# Mutating a nanobody against a DUF7793 domain-containing protein

The target was a DUF7793 domain-containing protein from a Bacteroidota bacterium.

Target sequence: MENTSNTIETRTSSVWLGVDNIIRVIKKPGCEENLEDAKEVIAAITEISQGKTYPSLVNFRGLKSQDEEAQKFYADWFSEKQGNACALIIGAFDNQALAKDFVEDKHPTTPTKVFRTEDSAITWLRGFLRPEV

Starting nanobody, numbered sequentially: QVQLQESGGGLVQPGGSLRLSCAASGDVSGYLSKGWYRQSPGKQRELVATILLTGTAAHVYSVKGRFTISRENAKNAWYLQMNSLKPEDTGVYYCHALKSPDSNSWGQGTQVTVSS

Predicted starting complex, target first:
């Protein structure tokens, strides 16, 4: 997919709005996220989206850990964005538990699902896109 | 609610430089981001550059290498140094401060015009 959107690099993530109107958040390899990191990522999303609501693809594969305060901050933010959908992309092992905790324990009110491939996640997220007009 | 005031706009020839300043009426050091947007005639307001809570700066592709955002937390101020200006940089520039995802402030805007 051609990326013509601008990318904001945070300590833990690359963040951009794709040409398909899906926000991408790619966790950097081996990162450990705290609350300050979560605030930075959410600020990046807010700036890129200009406050508008878009479906989000969050690639967890690089994420080693995410503390409880960060998880709560993300979950609270996603729950406030009605009509948002969030797809979490996991790898084989370490980040599977993090994705499960987010979906089950923090339980955001916005539709949230776990995927193993970006293609399946994007297909699902497209069902939440809104017409421009 | 903090109030934001831009300064430094004006008329400049292509290739010239301007420095925009934003002053906030109160403490913005803990805000999630502080930045600059612009609006060209007939277009929607777009992000130009932002500086995040940790000091990480981001610039849109069209201005990368030409514009530099910076901040002075002690003065509740941030700046946009604009070099190598082009006619397509013409527009109203707004400073913007994001306190939280649901709470932001905008300046009144300052005109930047790049023409021969």
């Amino acid at each position: 997919m051609e990326n013509t959107s601008n990318t904001i690099e945070t300590r833990t993530s690359s963040v951009w709005l794709g040409v398909d109107n899906i926000i991408r958040v790619i966790k950097k390899p081996g990162c450990e996220e705290n609350l300050e990191d979560a605030k930075e990522v959410i600020a990046a999303i807010t700036e890129i989206s200009q406050g508008k609501t878009y479906p989000s693809l969050v690639n967890f594969r690089g994420l080693k850990s995410q503390d409880e305060e960060a998880q709560k901050f993300y979950a609270d933010w996603f729950s406030e964005k009605q009509g948002n959908a969030c797809a979490l992309i996991i790898g084989a092992f370490d980040n599977q538990a993090l994705a499960k905790d987010f979906v089950e324990d923090k339980h955001p009110t916005t539709p949230t699902k776990v995927f193993r491939t970006e293609d399946s996640a994007i297909t699902w997220l497209r069902g939440f896109l809104r017409p421009e007009v | 609610q903090v109030q934001l005031q831009e300064s430094g706009g004006g008329l400049v020839q292509p290739g010239g430089s301007l420095r925009l300043s934003c002053a906030a009426s109160g403490d913005v050091s803990g805000y999630l981001s502080k930045g600059w947007y612009r609006q060209s005639p007939g277009k929607q307001r777009e992000l130009v550059a932002t500086i995040l809570l940790t000091g990480t700066a981001a610039h849109v592709y069209s201005v990368k290498g030409r514009f530099t955002i910076s901040r002075e937390n002690a003065k509740n101020a941030w700046y946009l140094q604009m070099n190598s200006l082009k006619p397509e940089d013409t527009g109203v520039y707004y400073c913007h401060a994001l306190k939280s995802p649901d709470s932001n402030s905008w300046g009144q805007g300052t005109q930047v015009t790049v023409s021969s």

All structures and mutational effects described here were computed, and none was measured by experiment.

1. The variant combining T56R in CDR2 with D102Y in CDR3 was predicted to leave the binder better able to bind the target. T56 had only grazed target E9 and E40, whereas arginine formed a salt bridge with E40 and lay against target T10 and R11. D102 had held a negative charge near target E80. Tyrosine removed that likely repulsion, hydrogen-bonded to E80 and rested against target W77. Both changes made chemical sense, but neither was tested alone. The pair was carried forward as the running best.

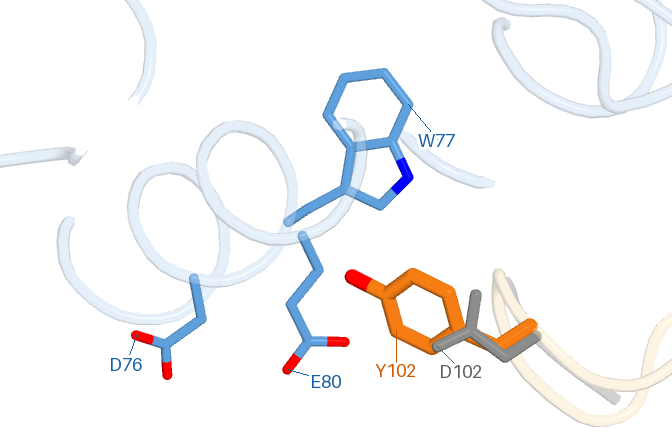
D102Y near target D76, W77 and E80, with the old side chain gray, the new one orange and target residues blue. These views use one predicted model apiece and draw its polar contacts as dashes; the text follows the consensus of the predictions, so the two can differ.

2. The variant with L32P in CDR1 and L52Y in CDR2 was modelled as binding far less tightly than the running best. The two leucines had leaned on a target helix, L32 at K39 and L52 at E40, and without them no reliable binding arrangement emerged. Proline restricts the backbone and tyrosine needs more room than leucine, but this variant could not separate their effects. Both were dropped.

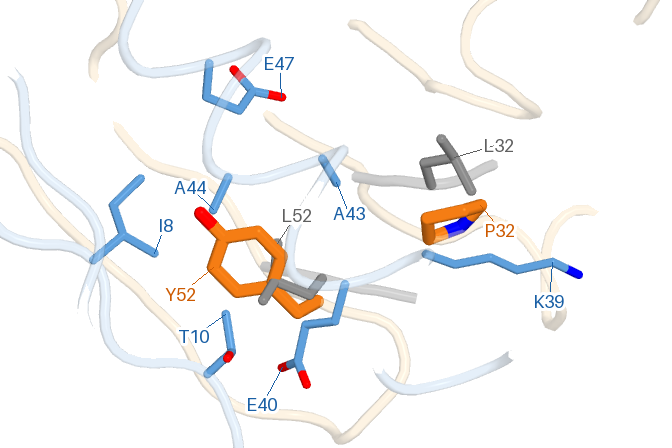
L32P and L52Y near target K39, E40, A43 and E47.

3. With L98Q in CDR3, the predicted affinity fell sharply. Leucine had covered target A43 and T46, while glutamine reached only T46, and binder T50 lost a hydrogen bond to target E47. A polar amide is probably a poor partner for the methyl group of alanine. Leucine was retained.

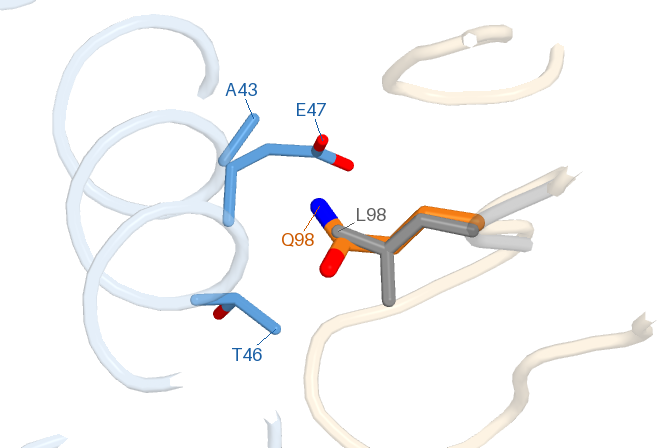
L98Q beside target A43, T46 and E47.

4. With S33R in CDR1, computed binding came out much weaker than for the running best. Serine had sat against target E47 and hydrogen-bonded to it. Arginine could in principle pair with that glutamate, yet the variant had no dependable bound structure and was discarded. The site may be too cramped for a long side chain, whatever its charge.

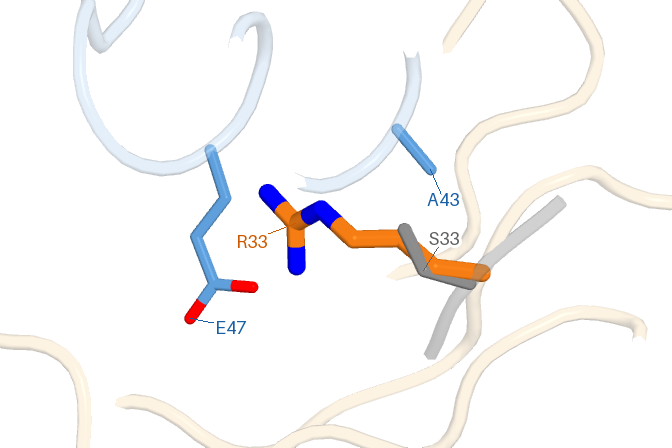
S33R beside target A43 and E47.

5. With L53K in CDR2, the binder was expected to grip the target better. Leucine had made no lasting contact, whereas lysine formed a salt bridge with target E36. The new ion pair apparently outweighed the loss of the hydrogen bond from binder T50 to target E47 and of the contact between binder T54 and E36. The mutation joined T56R and D102Y in the running best.

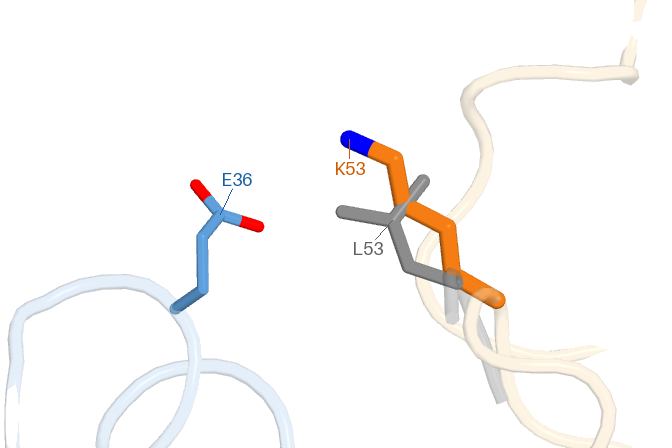
L53K beside target E36.

6. The L98F variant was predicted to be far less able to bind the target. Phenylalanine still covered target A43 and T46, but further along CDR3, P101 parted from target I42 and Y102 from target W77. The larger ring probably displaced the loop, keeping its own contacts at its neighbours' expense. It was not adopted.

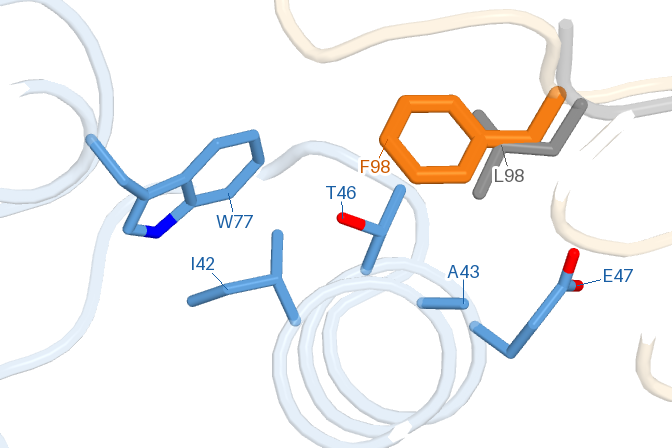
L98F among target I42, A43, T46, E47 and W77.

7. The variant with K34V in CDR1 and A58S in CDR2 bound less tightly than the running best in the model. Neither lysine nor valine at position 34 touched the target consistently, and serine at 58 met target I8 as alanine had. Binder T50, however, lost its contact with target E47. A hydroxyl may suit the nonpolar I8 less well, or valine may have altered the binder internally, but the contacts did not settle the cause. Neither mutation was kept.

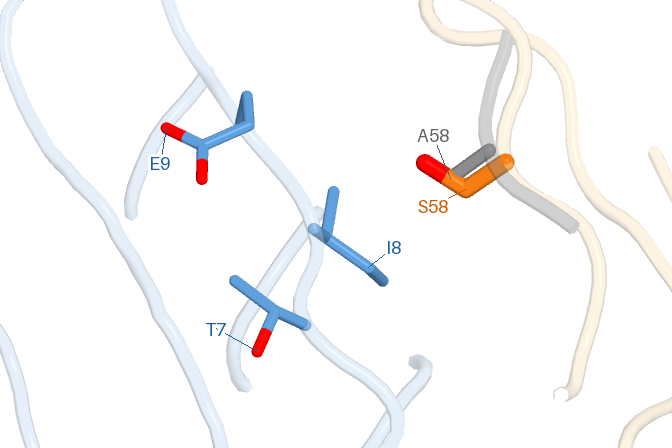
A58S beside target T7, I8 and E9.

8. With T54S in CDR2, the predicted affinity stayed about where it was. Serine preserved the hydrogen bond to target E40 but gave up threonine's additional packing against that residue. This suggested that the methyl group contributed little here. With no clear gain, the running best kept threonine.

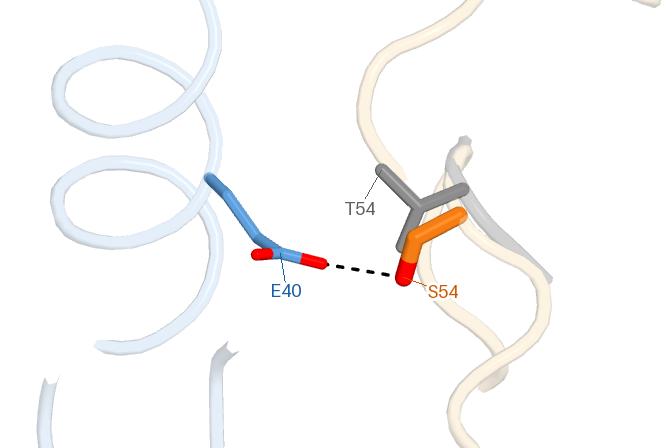
T54S beside target E40.

9. With T50S, also in CDR2, computed binding came out far weaker than for the running best. Threonine had pressed against target E47, which serine scarcely reached, and the backbone hydrogen bond between binder Y61 and target N6 disappeared. The same loss of a methyl group that was tolerated at position 54 thus proved costly here, perhaps because it helped seat the binder against E47. Threonine stayed.

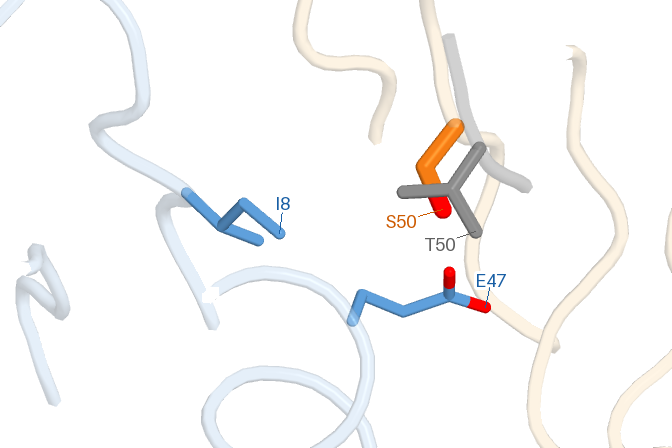
T50S near target I8 and E47.

10. With L52R, the binder was expected to grip the target much worse. Arginine kept leucine's contact with target E40 and added a salt bridge to target E47, while framework R45 gained a hydrogen bond to target Q50. However, binder S33 lost its packing against E47, binder Y37 its hydrogen bond to E47, and binder K53 its salt bridge with target E36. A charged group may have been hard to accommodate among the existing partners of E47. The mutation was rejected.

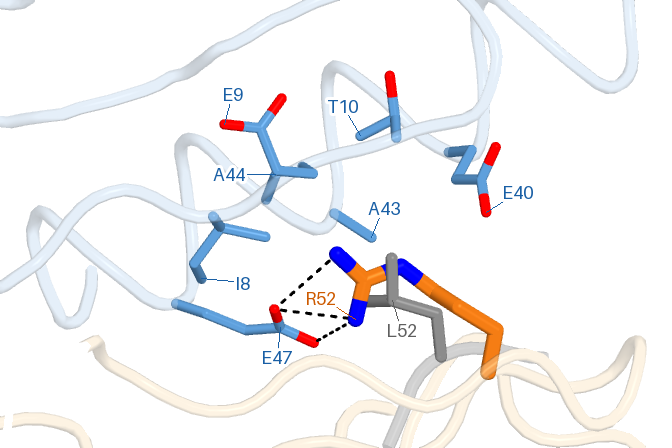
L52R near target E40, A43, A44 and E47.

11. The S33I variant was predicted to leave the binder much less able to bind the target, and it yielded no trustworthy complex. Isoleucine is bulkier than serine and cannot hydrogen-bond to target E47 through its side chain. Together with S33R, this pointed to a site suited to a small polar residue, and serine remained.

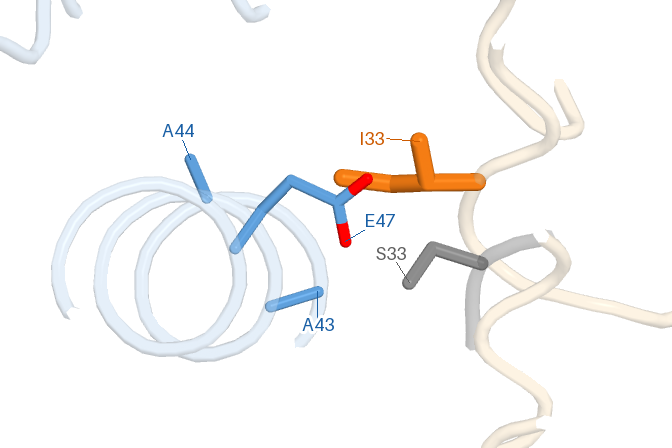
S33I near target A43, A44 and E47.

12. The L52Y variant, now without L32P, was modelled as binding about as tightly as the running best. Tyrosine touched target A43 as well as E40. In the binder framework, Y37 exchanged its hydrogen bond to target E47 for packing, R45 hydrogen-bonded to target Q50, and L47 met target I8. Binder S33 lost its packing against E47, and binder K53 its salt bridge with target E36.

L52R had suffered the same losses, so they alone could not explain its decline; an uncharged ring may simply fit better. The result also cast suspicion on the proline in variant 2, although that variant lacked K53. The running best kept leucine.

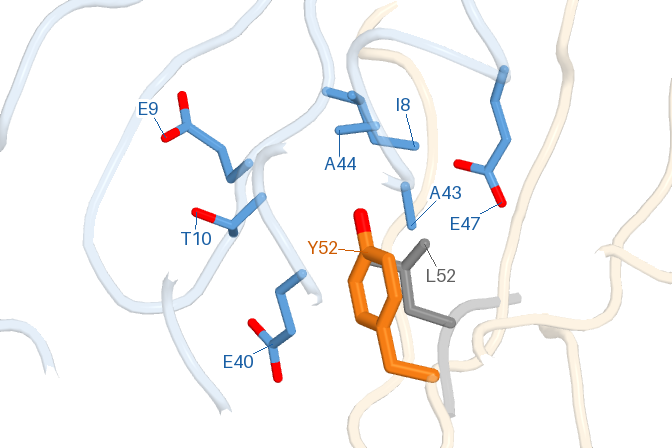
L52Y near target E40, A43, A44 and E47.

13. With L32V and Y102W together, the predicted affinity fell steeply, and the binder could not be placed on the target with any certainty. L32 had contacted target K39 and A43, and Y102 had lain against target W77 and E80. Valine may have been too short or tryptophan too large, but neither was tested separately. Both were set aside.

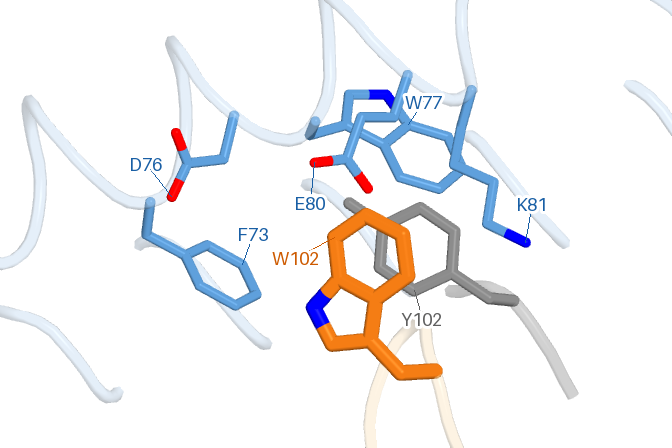
Y102W near target F73, W77 and E80.

14. With L52A, computed binding came out much weaker than for the running best, with no convincing bound arrangement. Alanine removed most of the side chain that had rested on target E40. Since tyrosine was tolerated and arginine was not, the position appeared to need bulk without charge. Leucine was again retained.

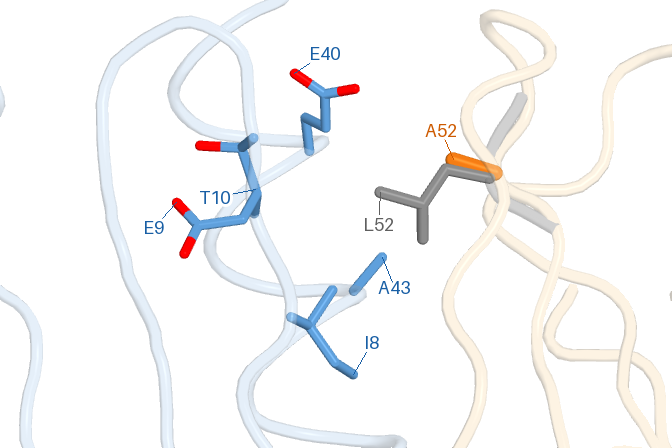
L52A laid onto the earlier design's pose, near target T10, E40 and A43.

15. With L32M, the binder was expected to grip the target worse. Methionine kept the contacts with target K39 and A43 and also reached target I42, but binder P101 lost touch with target F73. The backbone hydrogen bond of binder Y61 moved from target N6 to S5. The longer, more flexible side chain may have nudged the binder out of position despite its extra contact. It was not carried forward.

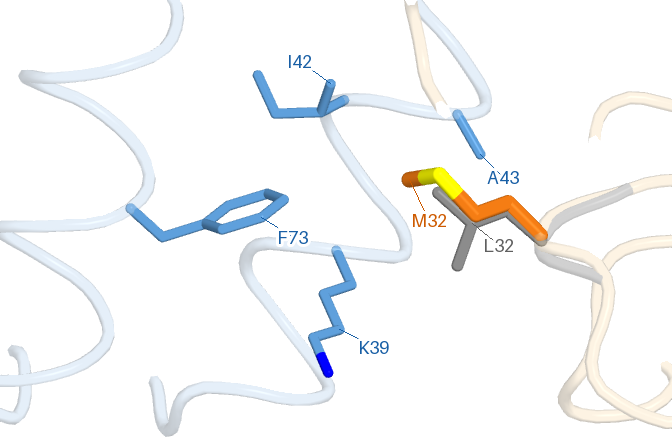
L32M among target K39, I42, A43 and F73.

16. The L98I variant was predicted to be far less able to bind the target and gave no reliable complex. Isoleucine matches leucine in size and nonpolar character but branches closer to the backbone. With glutamine and phenylalanine also disfavored, the surface at target A43 and T46, or the CDR3 loop itself, seemed to require leucine's particular shape. The running best was unchanged.

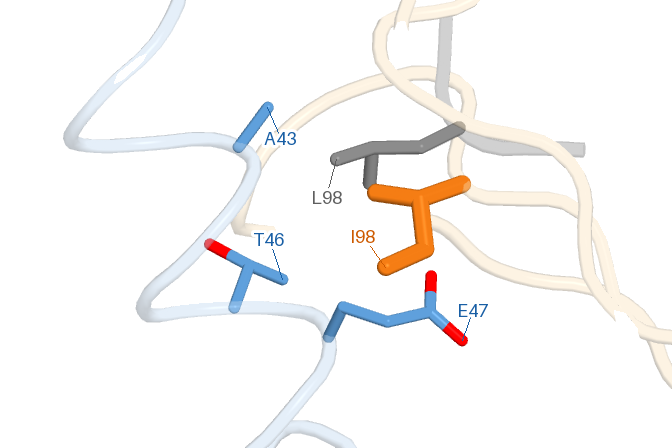
L98I beside target A43, T46 and E47.

17. The variant pairing H96F with L98I in CDR3 was modelled as binding far less tightly than the running best, and its placement remained uncertain. H96 had only brushed target E47, while L98 had covered target A43 and T46. Because L98I alone had done similar damage, the result showed only that phenylalanine at 96 did not rescue it. Both were dropped.

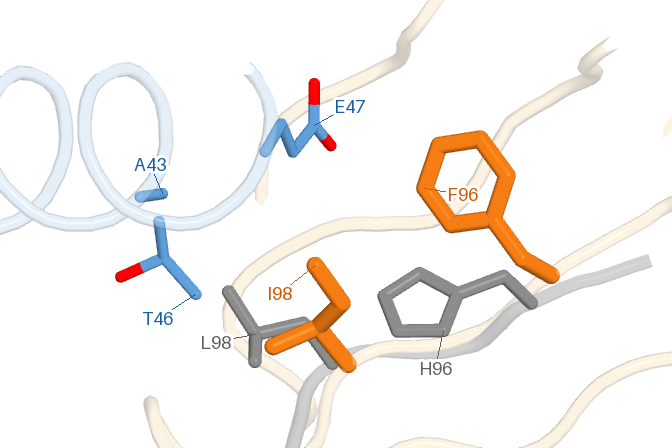
H96F and L98I near target A43, T46 and E47.

The best design overall was variant 5, carrying L53K, T56R and D102Y. It was predicted to bind far better than the starting nanobody, and its interface was modelled with confidence.

Final sequence: QVQLQESGGGLVQPGGSLRLSCAASGDVSGYLSKGWYRQSPGKQRELVATILKTGRAAHVYSVKGRFTISRENAKNAWYLQMNSLKPEDTGVYYCHALKSPYSNSWGQGTQVTVSS

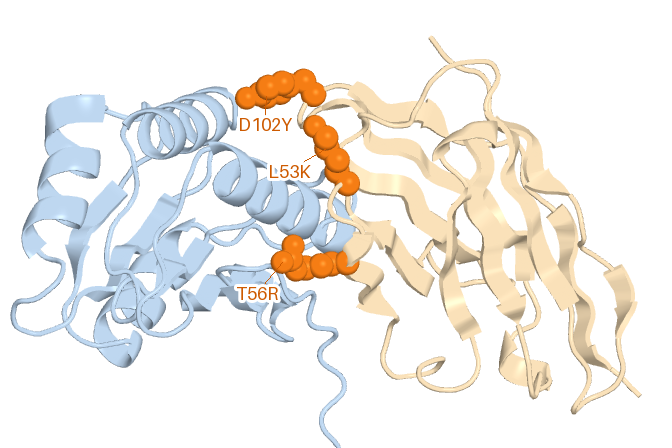
The final complex, with the target pale blue, the binder pale orange and the side chains that differ from the start as orange spheres.

Against this target, the predictions favor a close fit along the helix running from E36 to E47. They favor leucine at binder 32, against target K39 and A43, and especially at 98, against target A43 and T46. Binder 52 calls for a sizeable uncharged side chain, leucine or tyrosine, over target E40. Around target E47, they favor a small serine at 33 and threonine at 50, accompanied by framework Y37 and L47.

Positive charge is favored where it can reach an acidic residue without crowding: binder K53 pairs with target E36, and binder R56 with target E40, to which either threonine or serine at 54 can hydrogen-bond. In CDR3, P101 covers target I42, F73 and W77, and Y102 lies against target W77 and E80 in place of a like-charged aspartate. R56 and Y102 are supported only as a pair.

The predictions argue against enlarging position 33, trimming 50 or 52, reshaping the leucines at 32 and 98, and introducing arginine at 33 or 52 merely because a target glutamate lies nearby.